User: How does a small helical binder grip a site where greasy side chains lie among lysines, an arginine and a glutamate? The target is a HEPN domain-containing protein from a Candidatus Woesearchaeota archaeon, and the design is a 65-residue minibinder.

Target: MKEEVRRWMKQAQEDYETAKFNFDGKKYKSAAFWCQQSAEKAFKALLIKKTNEFPRIHDLTKLAKLNGSPLRILELCAKVNPAYTASRYPDSPKKYTKKECGQIIKYCEEVLKWVKKKLNS

Starting binder: MTEDDLEGMTARELAQLEGRLFEELAEEFQSPNEDPETVVRLIKDIWLVHRVGDEEAEAEAAAAQ

Backbone model:
């Protein structure tokens, strides 16, 4: 496994931990943002392993499709993906409840587990 | 595919091409005889079309202002 792929996956894990930190601090919008960032970096790590190139695509559903993700992973990505837009634009009408954000964190964790399996296969 | 192949396409046409390439990629992933070289080529073509499409959309939006 290339050292670059390991660095991207490490950053994905760090972003996931940042999401949990923000969730514990009741910063739910920020936690959702870091979940999107974590999943994005994980998919990019997998693409770098496959292609030796790194695209500038932020759409999590597109990244999941590029990686041949199964339907369940695509569905989870669709639920995590809106968080990127909501957290980047402070005037966004979306407010996250604790329950919604807790689900996003679980979805992100599932995506990371799937990516880790693909990286080790 | 190269940037020259995309010259003159509108943002809408580029988005349509991107969608068709994603369909081809999905078909390749579902094929019992998946070709890794075809998968990598399609991924790279999608990346190029996506980038050029974003650039063209920004240019069209700026021209409309």
């Amino acid at each position: 496994m290339k050292e670059e792929v390991r660095r991207w996956m490490k950053q994905a894990q760090e972003d996931y931990e940042t999401a949990k930190f923000n969730f514990d601090g009741k910063k739910y919008k920020s936690a959702a943002f870091w979940c999107q960032q974590s999943a994005e970096k994980a998919f990019k790590a997998l693409l770098i392993k496959k292609t030796n190139e790194f695209p500038r695509i932020h759409d999590l559903t597109k990244l999941a499709k590029l990686n041949g993700s199964p339907l369940r992973i695509l569905e989870l990505c669709a639920k995590v993906n809106p968080a990127y837009t909501a957290s980047r634009y402070p005037d966004s009408p979306k407010k996250y409840t604790k329950k919604e954000c807790g689900q996003i964190i679980k979805y992100c964790e599932e995506v990371l587990k799937w990516v880790k399996k693909k990286l080790n296969s | 595919m190269t940037e020259d192949d995309l010259e003159g396409m509108t943002a809408r046409e580029l988005a349509q091409l991107e969608g068709r390439l994603f369909e081809e990629l999905a078909e390749e992933f579902q094929s019992p005889n998946e070709d890794p070289e075809t998968v990598v080529r399609l991924i790279k073509d999608i990346w190029l079309v996506h980038r050029v499409g974003d650039e063209e959309a920004e240019a069209e939006a700026a021209a409309a202002q």

Model: It has to cover nonpolar surface while accommodating the charges around it. The target offers L47, T51, K62, K65 and L66 on helices, and E53, P55, R56 and I57 on a loop. All structures and binding effects here are model predictions, so experiments might show something different.

User: Taking the starting binder as the parent sequence, what does E18→D do?

Model: It scores below the parent sequence. E18, on the binder's first helix, forms a salt bridge with target K62, whereas the variant cannot be placed with confidence. Aspartate keeps the charge but is a carbon shorter, so reach may matter.

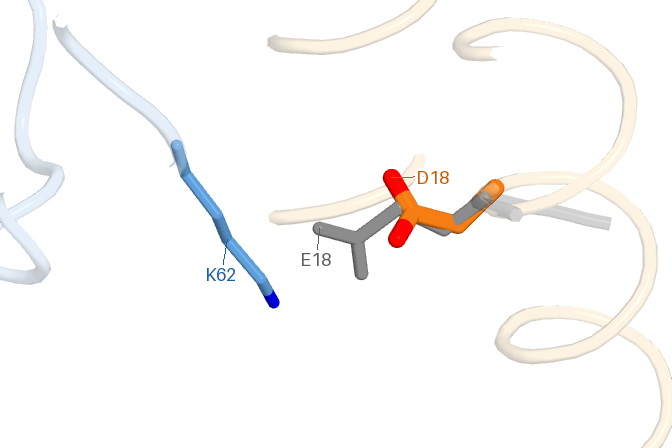
E18→D beside target K62, with the old side chain gray, the new one orange and the target blue. Only one of the repeated predictions is pictured each time, with dashes for its possible hydrogen bonds; the text counts only contacts that most of the models share.

User: And F29→Y, further along that helix?

Model: This variant scores far above the parent sequence and replaces it. The ring still lies against target L66, N67 and G68, and the added hydroxyl hydrogen-bonds to the backbone of L66, plausibly anchoring it. Binder W47 also picks up target F54 and L66.

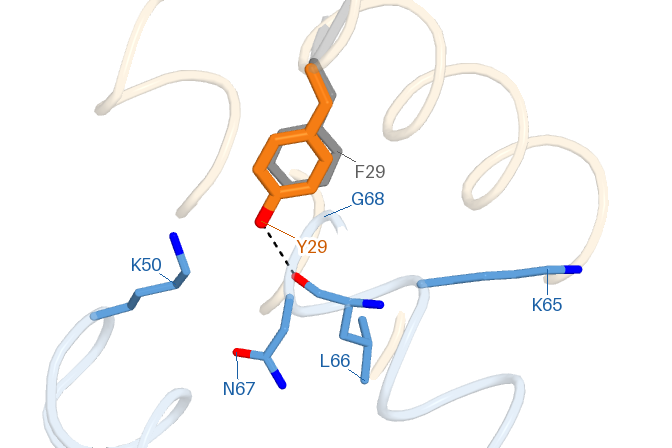
F29→Y with target K50, K65, L66, N67 and G68.

User: What about Y29→V?

Model: It scores far below, with no reliable pose. Valine has neither the ring that covers target L66, N67 and G68 nor the hydroxyl that reaches the backbone.

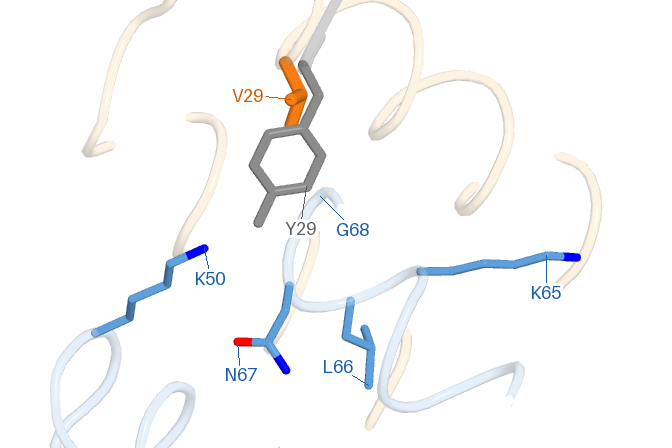
Y29→V with target K50 and K65 through G68.

User: How does T38→V/H50→D fare, on the second helix?

Model: The pair scores above the parent sequence, and both swaps carry forward. Binder position 38 has no steady target contact either way. D50 keeps the histidine's contact with target I57 and adds a salt bridge to K62, while binder V40 loosens from target T51, and W47 from F54 and L66. The bridge is an appealing explanation, but this variant cannot separate the swaps.

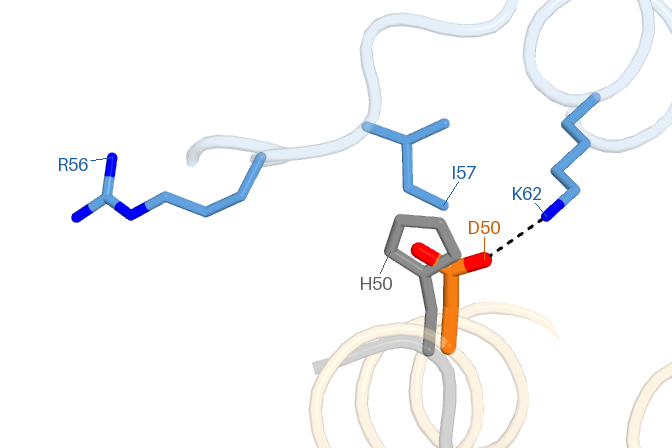
H50→D with target R56, I57 and K62.

User: What happens with Y29→N?

Model: The result is far below the parent sequence. Asparagine touches only target G68, losing the packing on L66 and N67 and the backbone hydrogen bond. A short polar group apparently cannot stand in for the ring.

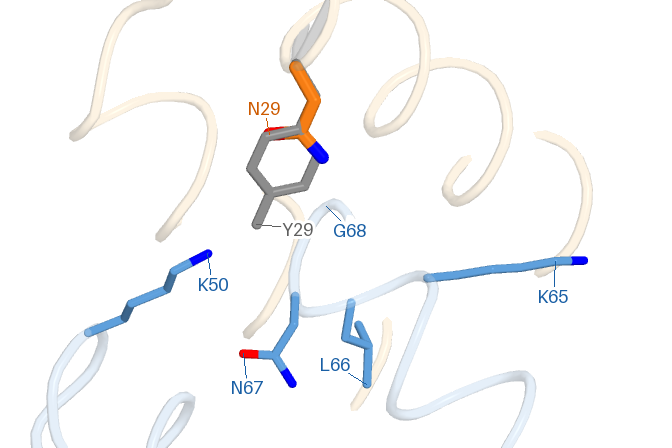
Y29→N with target K50 and K65 through G68.

User: And L25→V?

Model: That scores far below, and the model finds no dependable placement. Binder L25, on the first helix, rests on target L66. Valine is also greasy, but it is shorter and less comfortable in a helix, and either could matter.

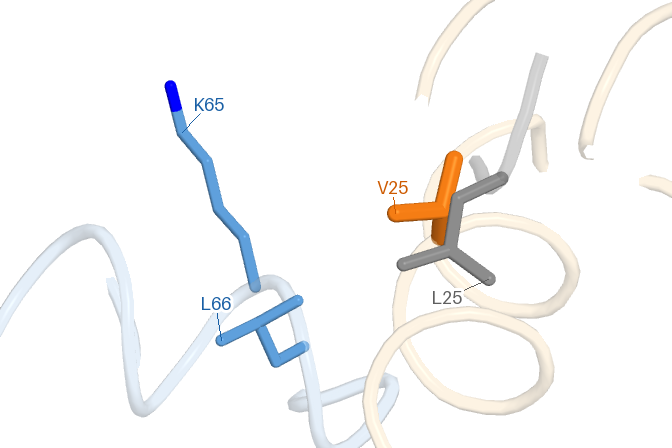
L25→V, laid onto the earlier design's pose, with target K65 and L66.

User: What does Y29→V do now that V38 and D50 are present?

Model: Again it scores far below, without a trustworthy pose. Those second-helix swaps do not make up for removing the tyrosine's packing and hydrogen bond at target L66.

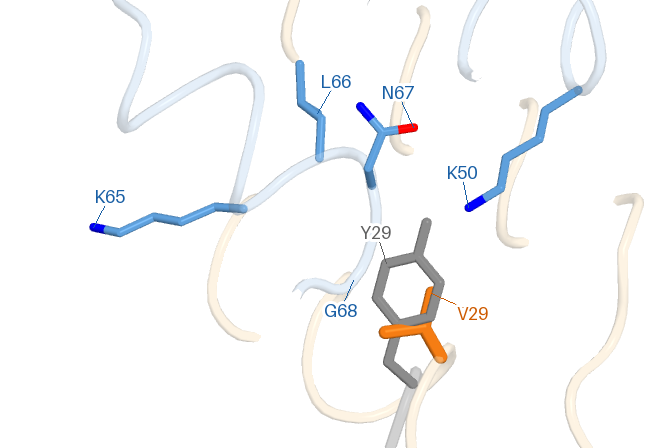
Y29→V with target K50, K65, L66, N67 and G68.

User: How about W47→F on the binder's second helix?

Model: It scores above and becomes the parent sequence. Phenylalanine keeps the tryptophan's contacts with target L47, T51, E53 and P55, giving up I57. Binder K44 now meets target T51, and binder R51 lies against target R56 despite their like charges. The smaller ring may let the helix settle more closely.

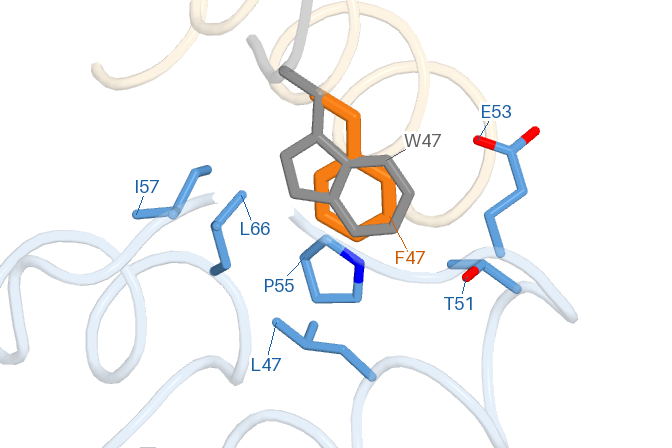
W47→F with target L47, T51, E53, P55, I57 and L66.

User: And D50→Y?

Model: This one falls below the parent sequence. Tyrosine still touches target I57, but the bridge to K62 goes, and binder R51 leaves target R56. The lost charge, the added bulk or both could be responsible.

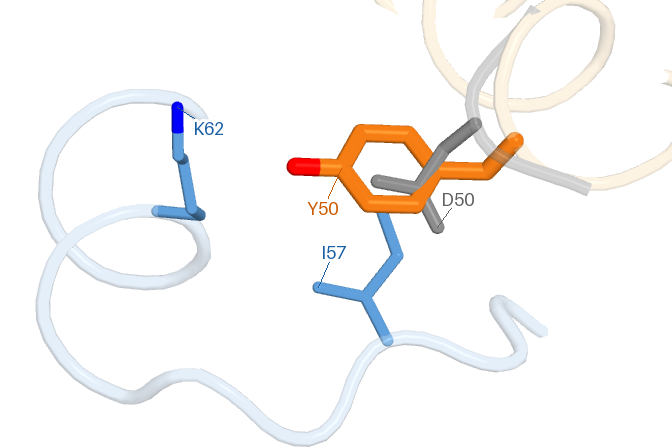
D50→Y with target I57 and K62.

User: What does the binder's E56→Q change?

Model: It scores about level, so the parent sequence stays. Neither side chain at this second-helix position contacts the target steadily, which fits its charge mattering little.

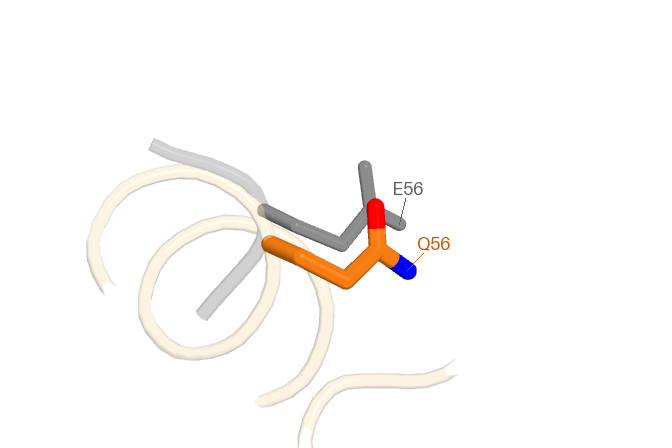
E56→Q, with no target residue near enough to draw.

User: What about F22→I/F47→I?

Model: Together they score below the parent sequence. Binder F22, on the first helix, lies across target K62, K65 and L66, which isoleucine only grazes. At binder position 47, only the contact with target P55 survives. Binder E18 gains packing on K62, but K44 loses its bridge to target E53. Flat rings probably cover these surfaces better, though neither swap can be blamed individually.

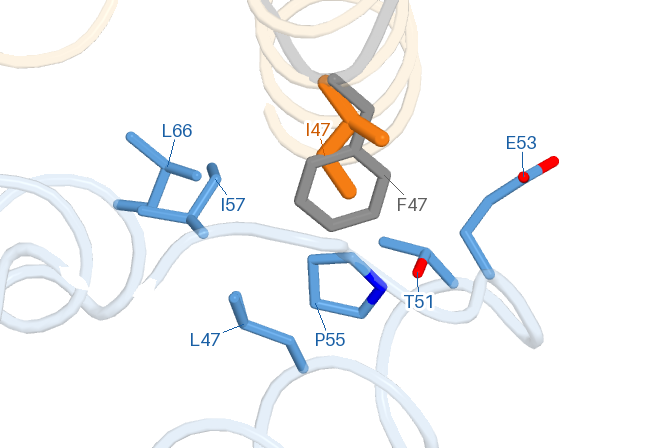
F47→I with target L47, T51, E53, P55, I57 and L66.

User: And E18→N?

Model: It scores below. The salt bridge with target K62 dwindles to a faint touch, and binder R51 is no longer charge to charge with target R56. Asparagine lacks both glutamate's length and its charge, so either loss may count.

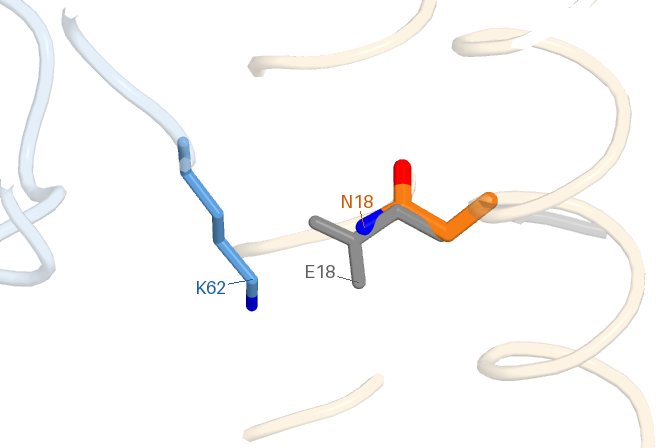
E18→N with target K62.

User: How does V40→K/F47→W come out?

Model: Far below the parent sequence. Binder V40, on the second helix, only brushes target K50 and T51, while lysine presses on T51. Tryptophan regains target I57, but binder K44 parts from T51 and binder R51 from target R56. Tryptophan already trailed phenylalanine here, and a positive charge near target K50 may add to the cost, though that swap is not isolated.

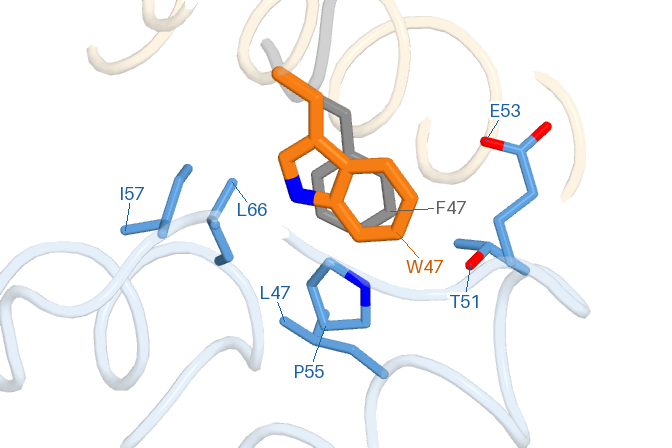
F47→W with target L47, T51, E53, P55, I57 and L66.

User: What about I46→F?

Model: The variant scores below. Binder I46, on the second helix, touches target L66, and phenylalanine extends to I57 and K62 as well. Binder F47 also gains I57, while R51 stops packing on target R56. The wider contact does not explain the drop, though the ring may crowd its neighbors.

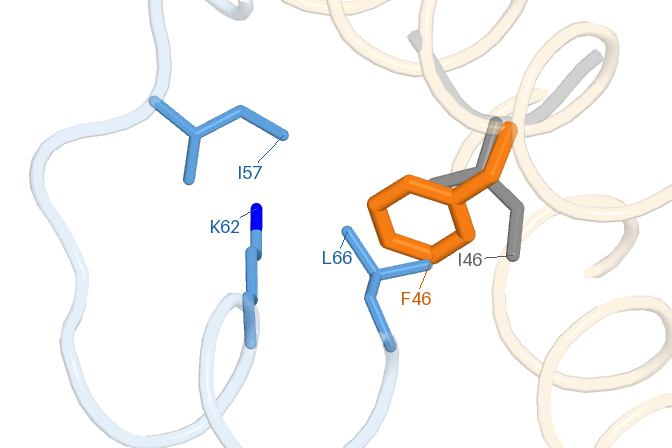
I46→F with target I57, K62 and L66.

User: And I43→Y, a turn earlier?

Model: It lands far below the parent sequence. Binder I43 nestles among target L47, T51 and L66. Tyrosine keeps these, adds target K50 and hydrogen-bonds to the L66 backbone. However, binder Y29 loses target N67, and K44 loses both its T51 contact and its E53 bridge. The ring seems too large for this spot, disturbing the contacts around it.

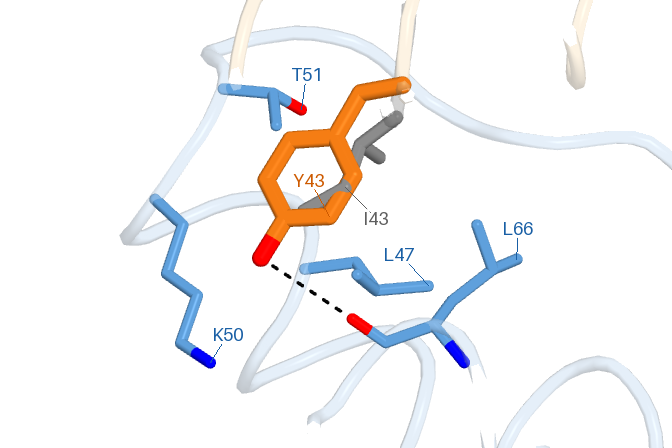
I43→Y with target L47, K50, T51 and L66.

User: What does Y29→F/D50→K give?

Model: It scores below. Binder F29 retains target L66 and G68 but loses N67 and the hydrogen bond. In place of aspartate's bridge and packing, binder K50 merely skims target R56, I57 and K62. Binder F47 gains I57, while K44 loses its E53 bridge. The hydroxyl helped earlier, and lysine faces like charges, so both swaps could contribute.

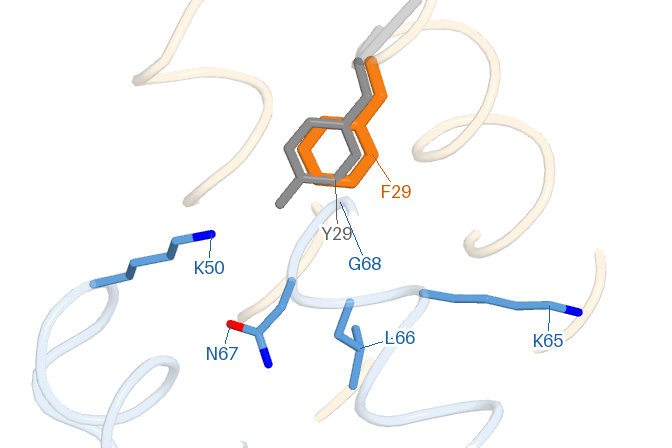
Y29→F with target K50 and K65 through G68.

User: How about E18→I?

Model: This scores far below, and its position on the target is uncertain. Isoleucine cannot pair with the charge of target K62. With aspartate and asparagine also trailing, the position seems to need both length and negative charge.

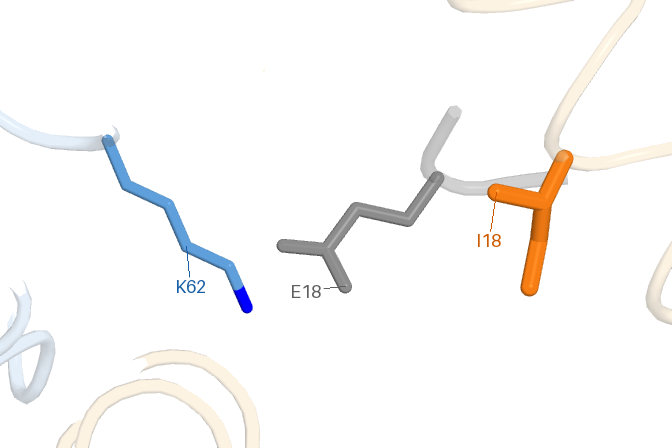
E18→I, laid onto the earlier design's pose, with target K62.

User: And D50→H?

Model: It scores about even with the parent sequence, which is retained. Histidine keeps target I57, while the K62 bridge and binder R51's contact with target R56 disappear. That bridge therefore looks dispensable here, so the earlier gain from T38→V/H50→D cannot safely be credited to it. Tyrosine's drop may owe more to bulk.

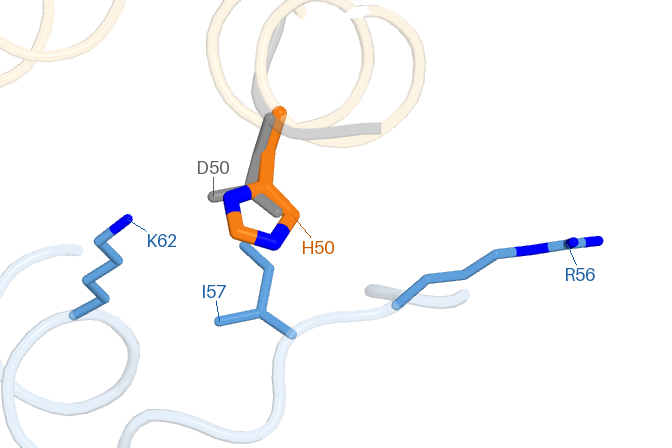
D50→H with target R56, I57 and K62.

User: Which design is best overall, and what does this target want?

Model: The best carries F29→Y/T38→V/W47→F/H50→D. It scores far above the starting binder and has a confidently predicted interface.

Final binder: MTEDDLEGMTARELAQLEGRLFEELAEEYQSPNEDPEVVVRLIKDIFLVDRVGDEEAEAEAAAAQ

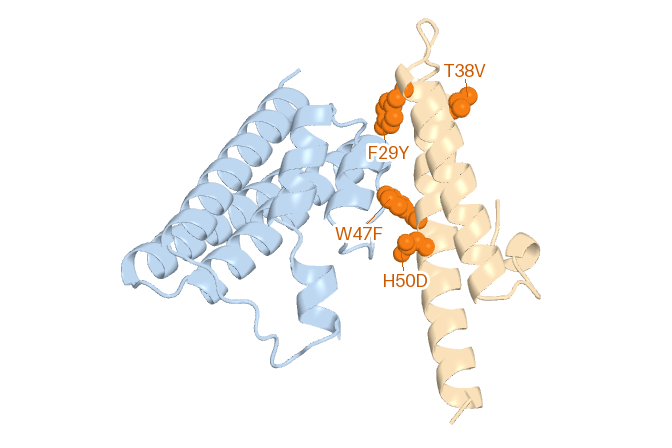
The final complex, with the target pale blue, the binder pale orange and side chains that differ from the start as orange spheres.

The predictions favor a close nonpolar fit around target L66, supplied by binder F22, L25, Y29, I43 and I46. Tyrosine is preferred at binder position 29, where it offers both a ring and a hydrogen bond to the target backbone. At binder position 47, phenylalanine suits the surface from target L47 to P55 better than tryptophan.

Around that core, the predictions favor glutamate at binder position 18, reaching target K62. Binder K44 pairs with target E53, though it is never swapped itself. Binder position 50 accepts aspartate or histidine against target I57.

On the binder, they argue against small side chains at 25 and 29, aromatic rings at 43 and 46, tyrosine at 50, and shorter or uncharged residues at 18. Lysines at 40 and 50 and isoleucines at 22 and 47 are also suspect, although they appear only in paired swaps.